# Fitting a nanobody to a ParB-like nuclease domain-containing protein

This site on a ParB-like nuclease domain-containing protein poses a problem of mixed chemistry. Its helices and loops present aliphatic and aromatic side chains alongside acidic groups, a lysine and exposed backbone. A binder has to cover the nonpolar surface while leaving the polar groups with partners or with access to water. The binder here is a nanobody. Every structure and every effect on binding below is computed by a predictive model, and none is measured.

Target sequence: MAERKINTEIWLKNPRHSNYPAAADYLDLLLPRSRVQKIVAELKKEKTVLKKAKDILRASQLPLLPPENIHVKENIAKVKSGKKLSPVLLVRSERLIIADGYHRVCSIYYLSEDFDIPCRITDNR

Starting nanobody: QVQLQESGGGLVQPGGSLRLSCAASGRISSTDLMSWFRQAPGKEREFVAVATRNGGYTFYADSVQGRFTVSRDDAKNTVYLQMNSLKPEDTAVYYCAILNGAFTPSSARYWGQGTQVTVSS

In silico complex, binder last:
């Protein structure tokens, strides 16, 4: 099977350091602090893998944000200028949790629903 | 392998209009974005417009927003660029490109040969 690779014209190879505190802040709304700390530590250890934009949205059951959303527009502006986006952080639960990167997923979806999104994924344990 | 054939360039007066076409031969994938770039003399090739795969979404360089319209006919594997209110600074060779990523020349997988657009009184 042909190996798909991260498109480094759009994406950094690894999440930015600041994405982990952002994911933790969001997860803190959903889960106890000790579990959030464990999940974020595991995300830092995970390999970056590729998942299609449409599959991430479908698995999360989150809506596609409109193209007028300021953060979606900002991500499209990065793609226009050749600035890179950070891979997304995901947590498997009853539904897929997008711990960080929801706007980036929506932005790339508008280019093509079949585009691969680099992400790190761990379980909600 | 994809080949791109542009047409529709020419000489036009300021304020005029032109419509460019680019037909793609070969297989176009769901991640192939059909786009337009341009290169003026002595300048680097720059992004102009892109027609995406989902729902007819389009994106434009700031310099052409409101004046140019990109459209795509997936049945014909063809992208169009309607250029209205043309200015001398729009003078350039216009290239059709297939993008698989960012809206930059380095992200283009295939290029057409280019068609000259000249805006001059």

Numbering runs sequentially along each chain and follows no antibody scheme. In the starting model, S30, T31 and L33 of the nanobody's CDR1 meet the target around L111, S112, D114 and F115. CDR2, from T52 to F59, lies along target Y109, Y110 and L111 and reaches I76. Framework residues Y60 and D62 engage target K80, while CDR3 meets target N7, E9, V79, K80 and L111. Each mutant is made from the best design so far, called the parent, and is compared with it.

## 1. L33M

L33M, in CDR1, is predicted to bind more tightly than the starting design. Leucine rests against target L111 and F115, and methionine keeps the same partners, while binder F59 loses its contact with L111. The contacts alone do not explain the gain, although a longer, unbranched side chain may adapt better to this nonpolar patch. L33M is carried forward in the new parent.

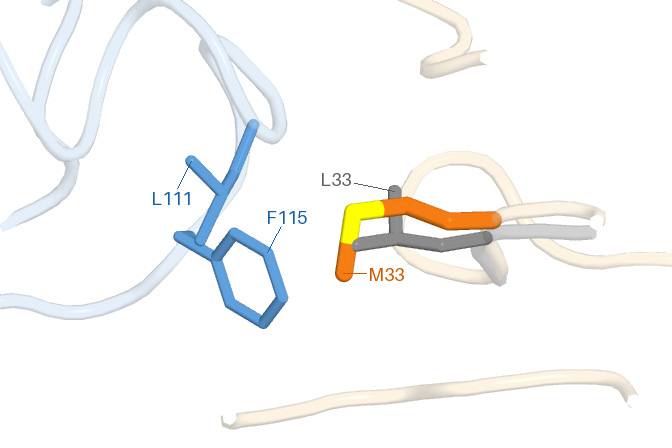
L33M beside target L111 and F115, with the old side chain in gray, the new one in orange and target residues in blue. Only one of the repeated predictions is pictured each time, with dashes for its possible hydrogen bonds; the description keeps to bonds found in a majority of the models.

## 2. F59M

The CDR2 mutant F59M comes out far behind in the prediction. In the parent, the phenyl ring lies against target I76 and Y110, whereas methionine only grazes I76 and L111.

The change spreads across the interface. Binder F47 gains contact with target K80, binder Y57 reaches target I76, and binder S107 forms a hydrogen bond to target E9. However, A102 and F103 in CDR3 both let go of target V79, and the backbone hydrogen bond from F103 goes too. The rigid ring may help to set the angle at which the nanobody sits. F59 stays.

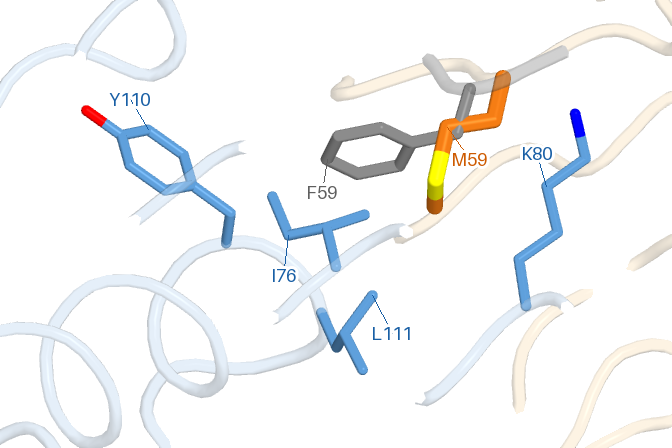
F59M with target I76, K80, Y110 and L111.

## 3. F103V

With F103V in CDR3, the design ranks far lower than the parent. The phenylalanine spans target V79, K80 and L111, and its backbone forms a hydrogen bond with that of V79. The model cannot place the mutant reliably, so its contacts are unknown. A short, branched valine probably cannot cover the surface that the ring does, and the mutation is dropped.

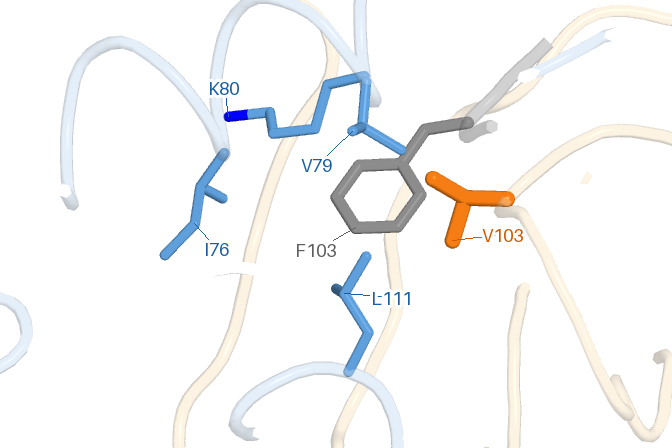
F103V with target I76, V79, K80 and L111.

## 4. F59Y+S106L

F59Y+S106L, which alters CDR2 and CDR3, is predicted to bind worse. Tyrosine keeps the contact with target I76 but trades Y110 for L111. Leucine has no hydroxyl to continue the hydrogen bond from binder S106 to target E9, and it merely brushes that glutamate. Elsewhere, binder R53 gains a backbone hydrogen bond with target L111 and a contact with S112.

Replacing a carboxylate's polar partner with hydrocarbon is a plausible cost, but this mutant cannot separate the effects of its mutations. Neither is kept.

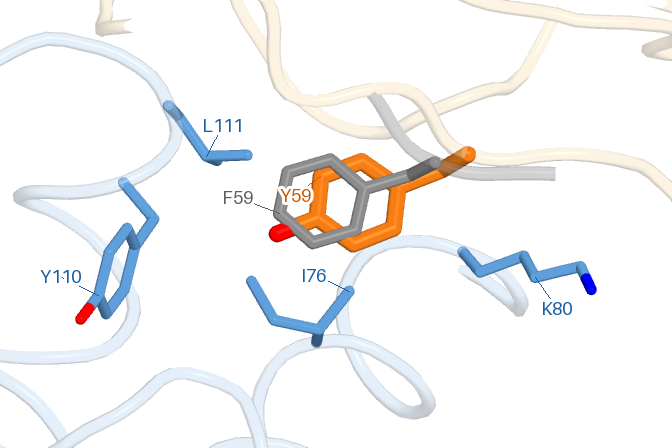
The F59Y mutation among target I76, K80, Y110 and L111.

## 5. F103L

The prediction for F103L is much weaker binding. Leucine preserves the backbone hydrogen bond with target V79 and still leans on K80, but it loses the ring's side-chain contacts with V79 and L111.

Since the backbone bond survives, the loss points to side-chain packing. Together with the valine result, it suggests that nonpolar character is not enough here and that the position needs the breadth of the ring. The parent keeps F103.

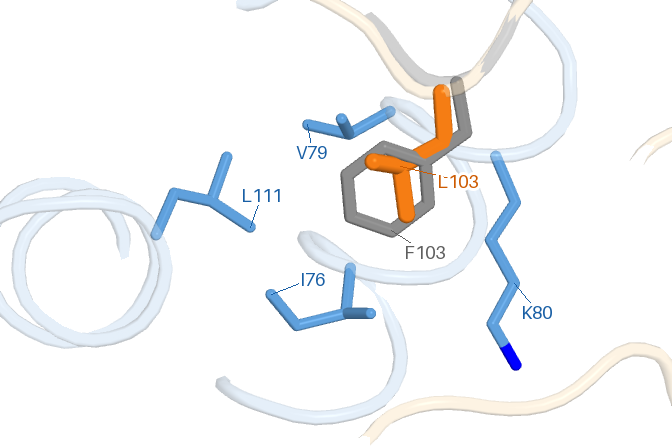
F103L next to target I76, V79, K80 and L111.

## 6. F59Y

On its own, F59Y ranks lower than the parent. The tyrosine stays against target I76 but no longer meets Y110. Binder R53 gains a backbone hydrogen bond with target L111, and binder N54 settles against target Y110, yet these additions do not make up the difference.

The added hydroxyl is therefore a setback even without S106L, perhaps because it sits awkwardly in largely nonpolar surroundings. Tyrosine costs less than methionine, which fits a preference for an aromatic ring, ideally an unsubstituted one. The parent is unchanged.

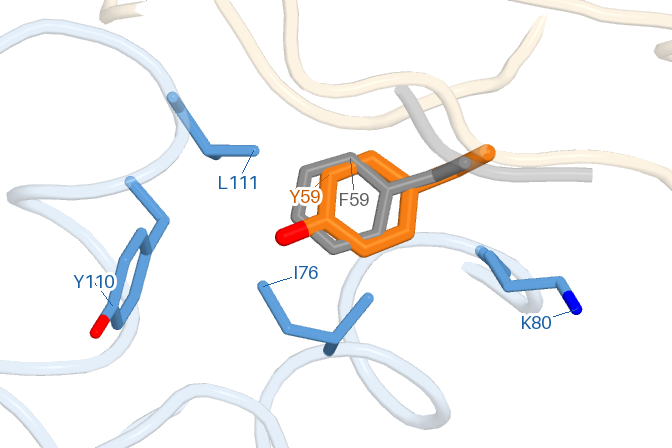
F59Y shown with target I76, K80, Y110 and L111.

## 7. S107D

S107D, in CDR3, is predicted to bind much more weakly. The parent's serine makes only glancing contact with target E9. Aspartate presses against that glutamate and brings negative charges close together, and binder A102 loses its contact with target V79. Repulsion is a likely cause, possibly aided by the extra bulk, and it appears to disturb the loop several residues away. S107 is retained.

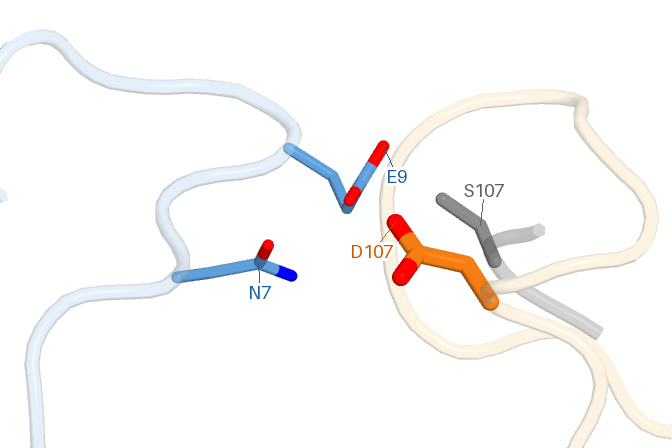
S107D near target N7 and E9.

## 8. S30R+G101S

The mutant S30R+G101S falls far behind the parent in the prediction. In CDR1, S30 lies against target D114 and forms a hydrogen bond to it, while its backbone bonds to target S112. In CDR3, G101 sits just within reach of target N7, I10, V79, L111 and F115.

No dependable arrangement emerges for the mutant. Arginine may be too long to replace serine, despite a charge that complements the aspartate, and the enclosed glycine may have no room for a side chain. Either or both could be responsible, and both mutations are discarded.

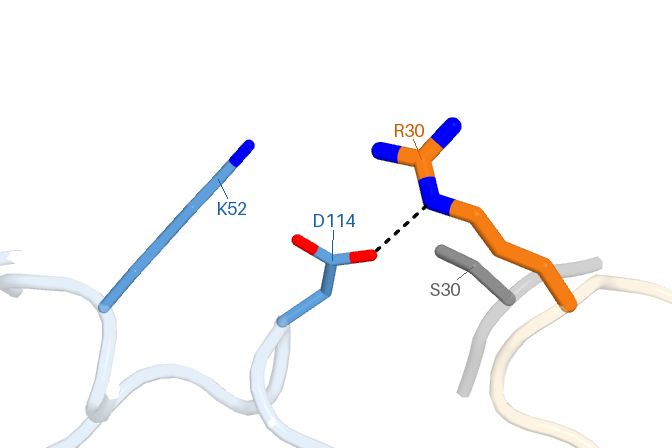
The S30R mutation with target K52 and D114.

## 9. T31L+T52R

T31L+T52R ranks far below the parent. T31 in CDR1 normally touches target D114 and F115. T52 in CDR2 forms a hydrogen bond to the backbone of target Y110 and rests on L111.

The mutant's placement is too uncertain to yield contacts. A threonine that bonds to the target's backbone must sit close to it, so a long, charged arginine could well be crowded there. The leucine may also contribute, and both threonines stay.

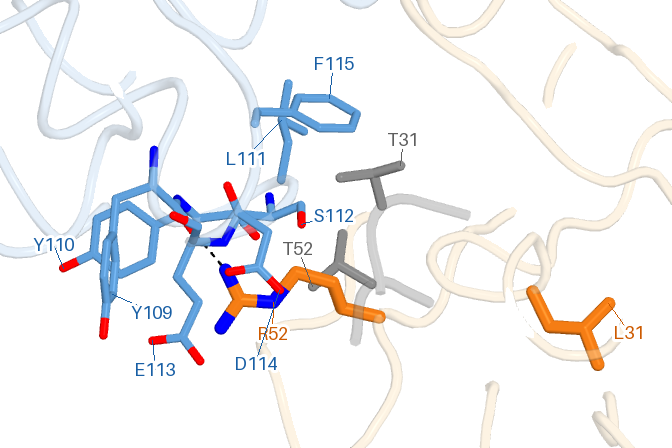
T31L and T52R along the target stretch from Y109 to F115.

## 10. R53Y+S107H

Much worse binding is predicted for R53Y+S107H. In the parent, R53 of CDR2 only skims target L111, and the tyrosine that replaces it finds no stable partner. Histidine at binder position 107 makes fuller contact with target E9 than serine does, and binder F59 gains target L111. Meanwhile, binder A102 and F103 lose target V79, including the backbone hydrogen bond.

The loss at A102 echoes S107D and suggests that a larger residue beside E9 shifts CDR3 away from V79. A cost from R53Y cannot be excluded. The parent stands.

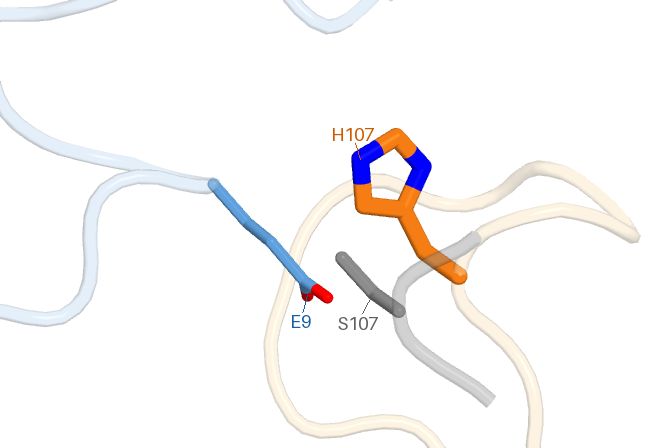
The S107H mutation beside target E9.

## 11. T52R+S106K

T52R+S106K is predicted to bind far more weakly. It removes the hydroxyl that bonds to the backbone of target Y110 and the one that bonds to target E9. Lysine could in principle pair with that glutamate, but the model gives no trustworthy complex in which to check. T52R is common to this mutant and mutant 9, which casts suspicion on it without isolating it. Neither mutation goes forward.

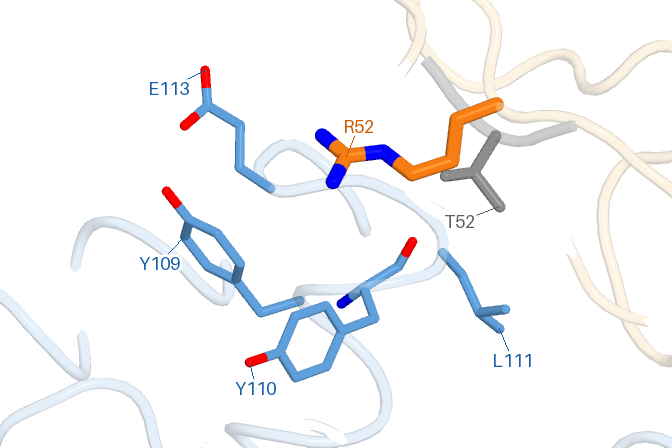
The T52R mutation with target Y109, Y110, L111 and E113.

## 12. S30A

S30A comes out behind in the prediction. Alanine retains the backbone hydrogen bond to target S112, which needs no particular side chain, but loses both the hydrogen bond and the close contact with target D114. Because the mutation removes only a hydroxyl, it is fairly direct evidence that a small donor beside this carboxylate is useful. S30 remains.

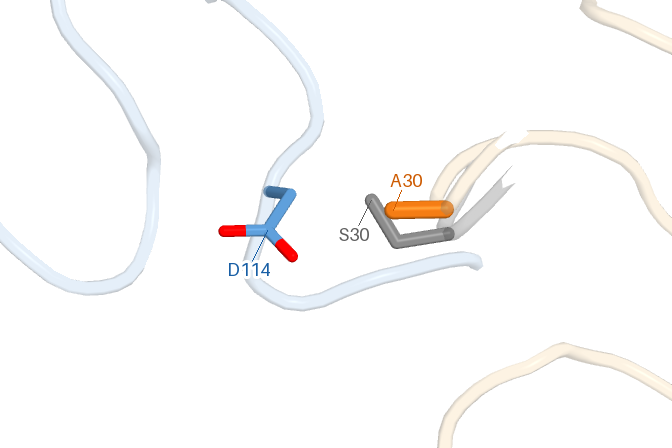
S30A beside target D114.

## 13. A102K+F103Y

The neighbouring CDR3 mutations A102K+F103Y rank far lower than the parent. Both original residues lie against target V79, and F103 also covers K80 and L111. The model finds no convincing way to seat the mutant. Lysine adds length and charge and tyrosine adds a hydroxyl, so either could upset a close nonpolar fit. Their shares are unknown, and both are set aside.

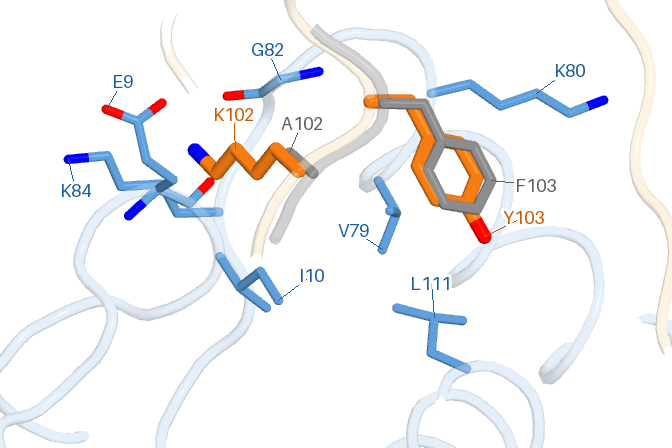
A102K and F103Y laid onto the parent's pose, with target E9, I10, V79, K80, G82, K84 and L111.

## 14. T52Y+F103L

For T52Y+F103L, predicted binding is much worse. The mutations replace the threonine beside target Y110 and L111 and the ring over target V79, K80 and L111, and the resulting complex is too uncertain to interpret. F103L already causes a large loss alone, so this result says little about tyrosine at binder position 52. The parent is kept.

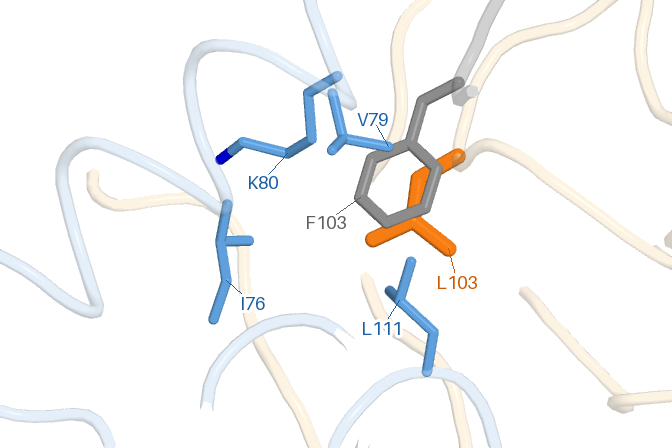
The F103L mutation among target I76, V79, K80 and L111.

## 15. N54S+Y57I

N54S+Y57I, within CDR2, is predicted to bind better than the parent. N54 lies against target S112 and E113, whereas the smaller serine meets Y110. Isoleucine takes over the contact that binder Y57 makes with that same target tyrosine. Next door, binder R53 gains a backbone hydrogen bond with target L111 and a contact with S112.

Smaller side chains may let the loop settle more closely around Y110. The R53 contacts also appear in mutant 4, which ranks lower, so they do not guarantee a gain. Neither mutation can be credited alone, and both join L33M in the new parent.

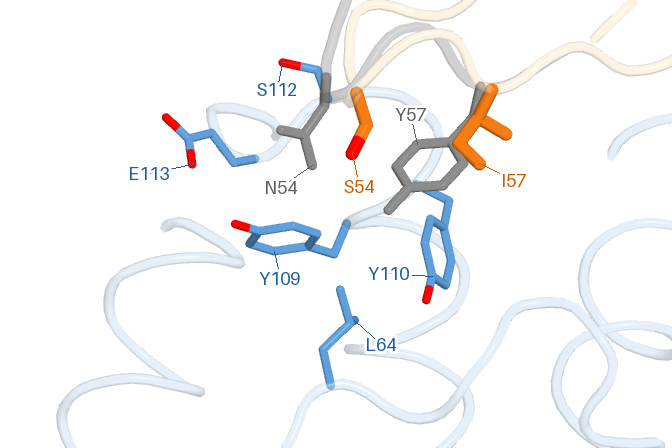
N54S and Y57I with target L64, Y109, Y110, S112 and E113.

## 16. T52F+A102R

Against this new parent, T52F+A102R comes out far behind in the prediction. Phenylalanine touches target I76, Y110 and L111 but cannot make threonine's hydrogen bond to the Y110 backbone. Arginine reaches target G82 in place of alanine's contact with V79. Binder Y60 loses its backbone hydrogen bond to target K80, and binder F103 loses its backbone bond with V79 and its contact with L111.

Added bulk at one or both positions seems to displace other parts of the interface, outweighing the new contacts. The mutations are not kept.

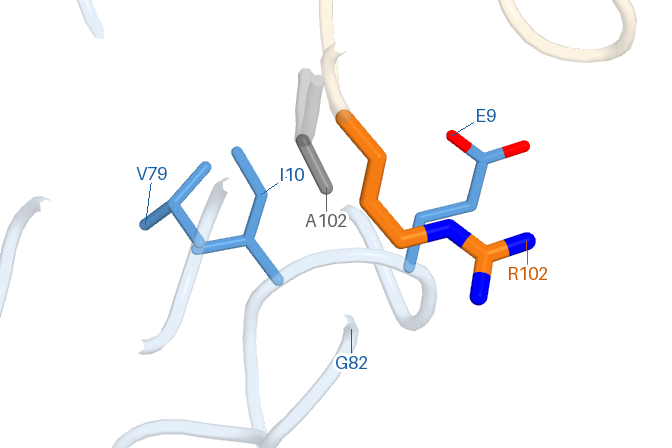
The A102R mutation with target E9, I10, V79 and G82.

## The resulting design

The best design overall is L33M+N54S+Y57I. It ranks far higher than the starting nanobody, and its interface is predicted with confidence.

Final sequence: QVQLQESGGGLVQPGGSLRLSCAASGRISSTDMMSWFRQAPGKEREFVAVATRSGGITFYADSVQGRFTVSRDDAKNTVYLQMNSLKPEDTAVYYCAILNGAFTPSSARYWGQGTQVTVSS

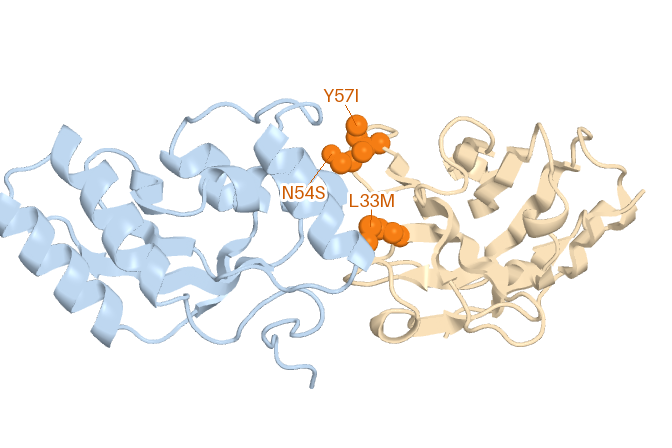
The whole final complex, with the target in pale blue, the binder in pale orange and the side chains changed by L33M, N54S and Y57I as orange spheres.

## What this target wants from a binder

The predictions favor a closely fitted nonpolar centre over target I76, V79, L111 and F115. On the binder, phenylalanine at 103 does far better than valine or leucine, and phenylalanine at 59 is preferred to tyrosine and especially to methionine. Methionine is favored over leucine at 33. Around target Y110, serine at binder position 54 and isoleucine at 57 are favored as a pair.

Around that centre, the predictions favor small polar side chains: binder S30 for target D114, T52 for the backbone of target Y110, and S106 for target E9. The evidence is cleanest for S30, since T52 and S106 change only alongside other mutations. The final model also keeps binder Y60 and D62 on target K80 and binder N100 on target N7, though their importance is untested.

The changes to avoid are shrinking the ring at binder position 103, placing a negative charge at 107 beside target E9, and removing the hydroxyl at 30. Bulky residues at 52, 102 and 107 also look unfavorable, with the caveat that they appear only in combinations. Across these predictions, new contacts elsewhere do not compensate when CDR3 loses its close fit against target V79.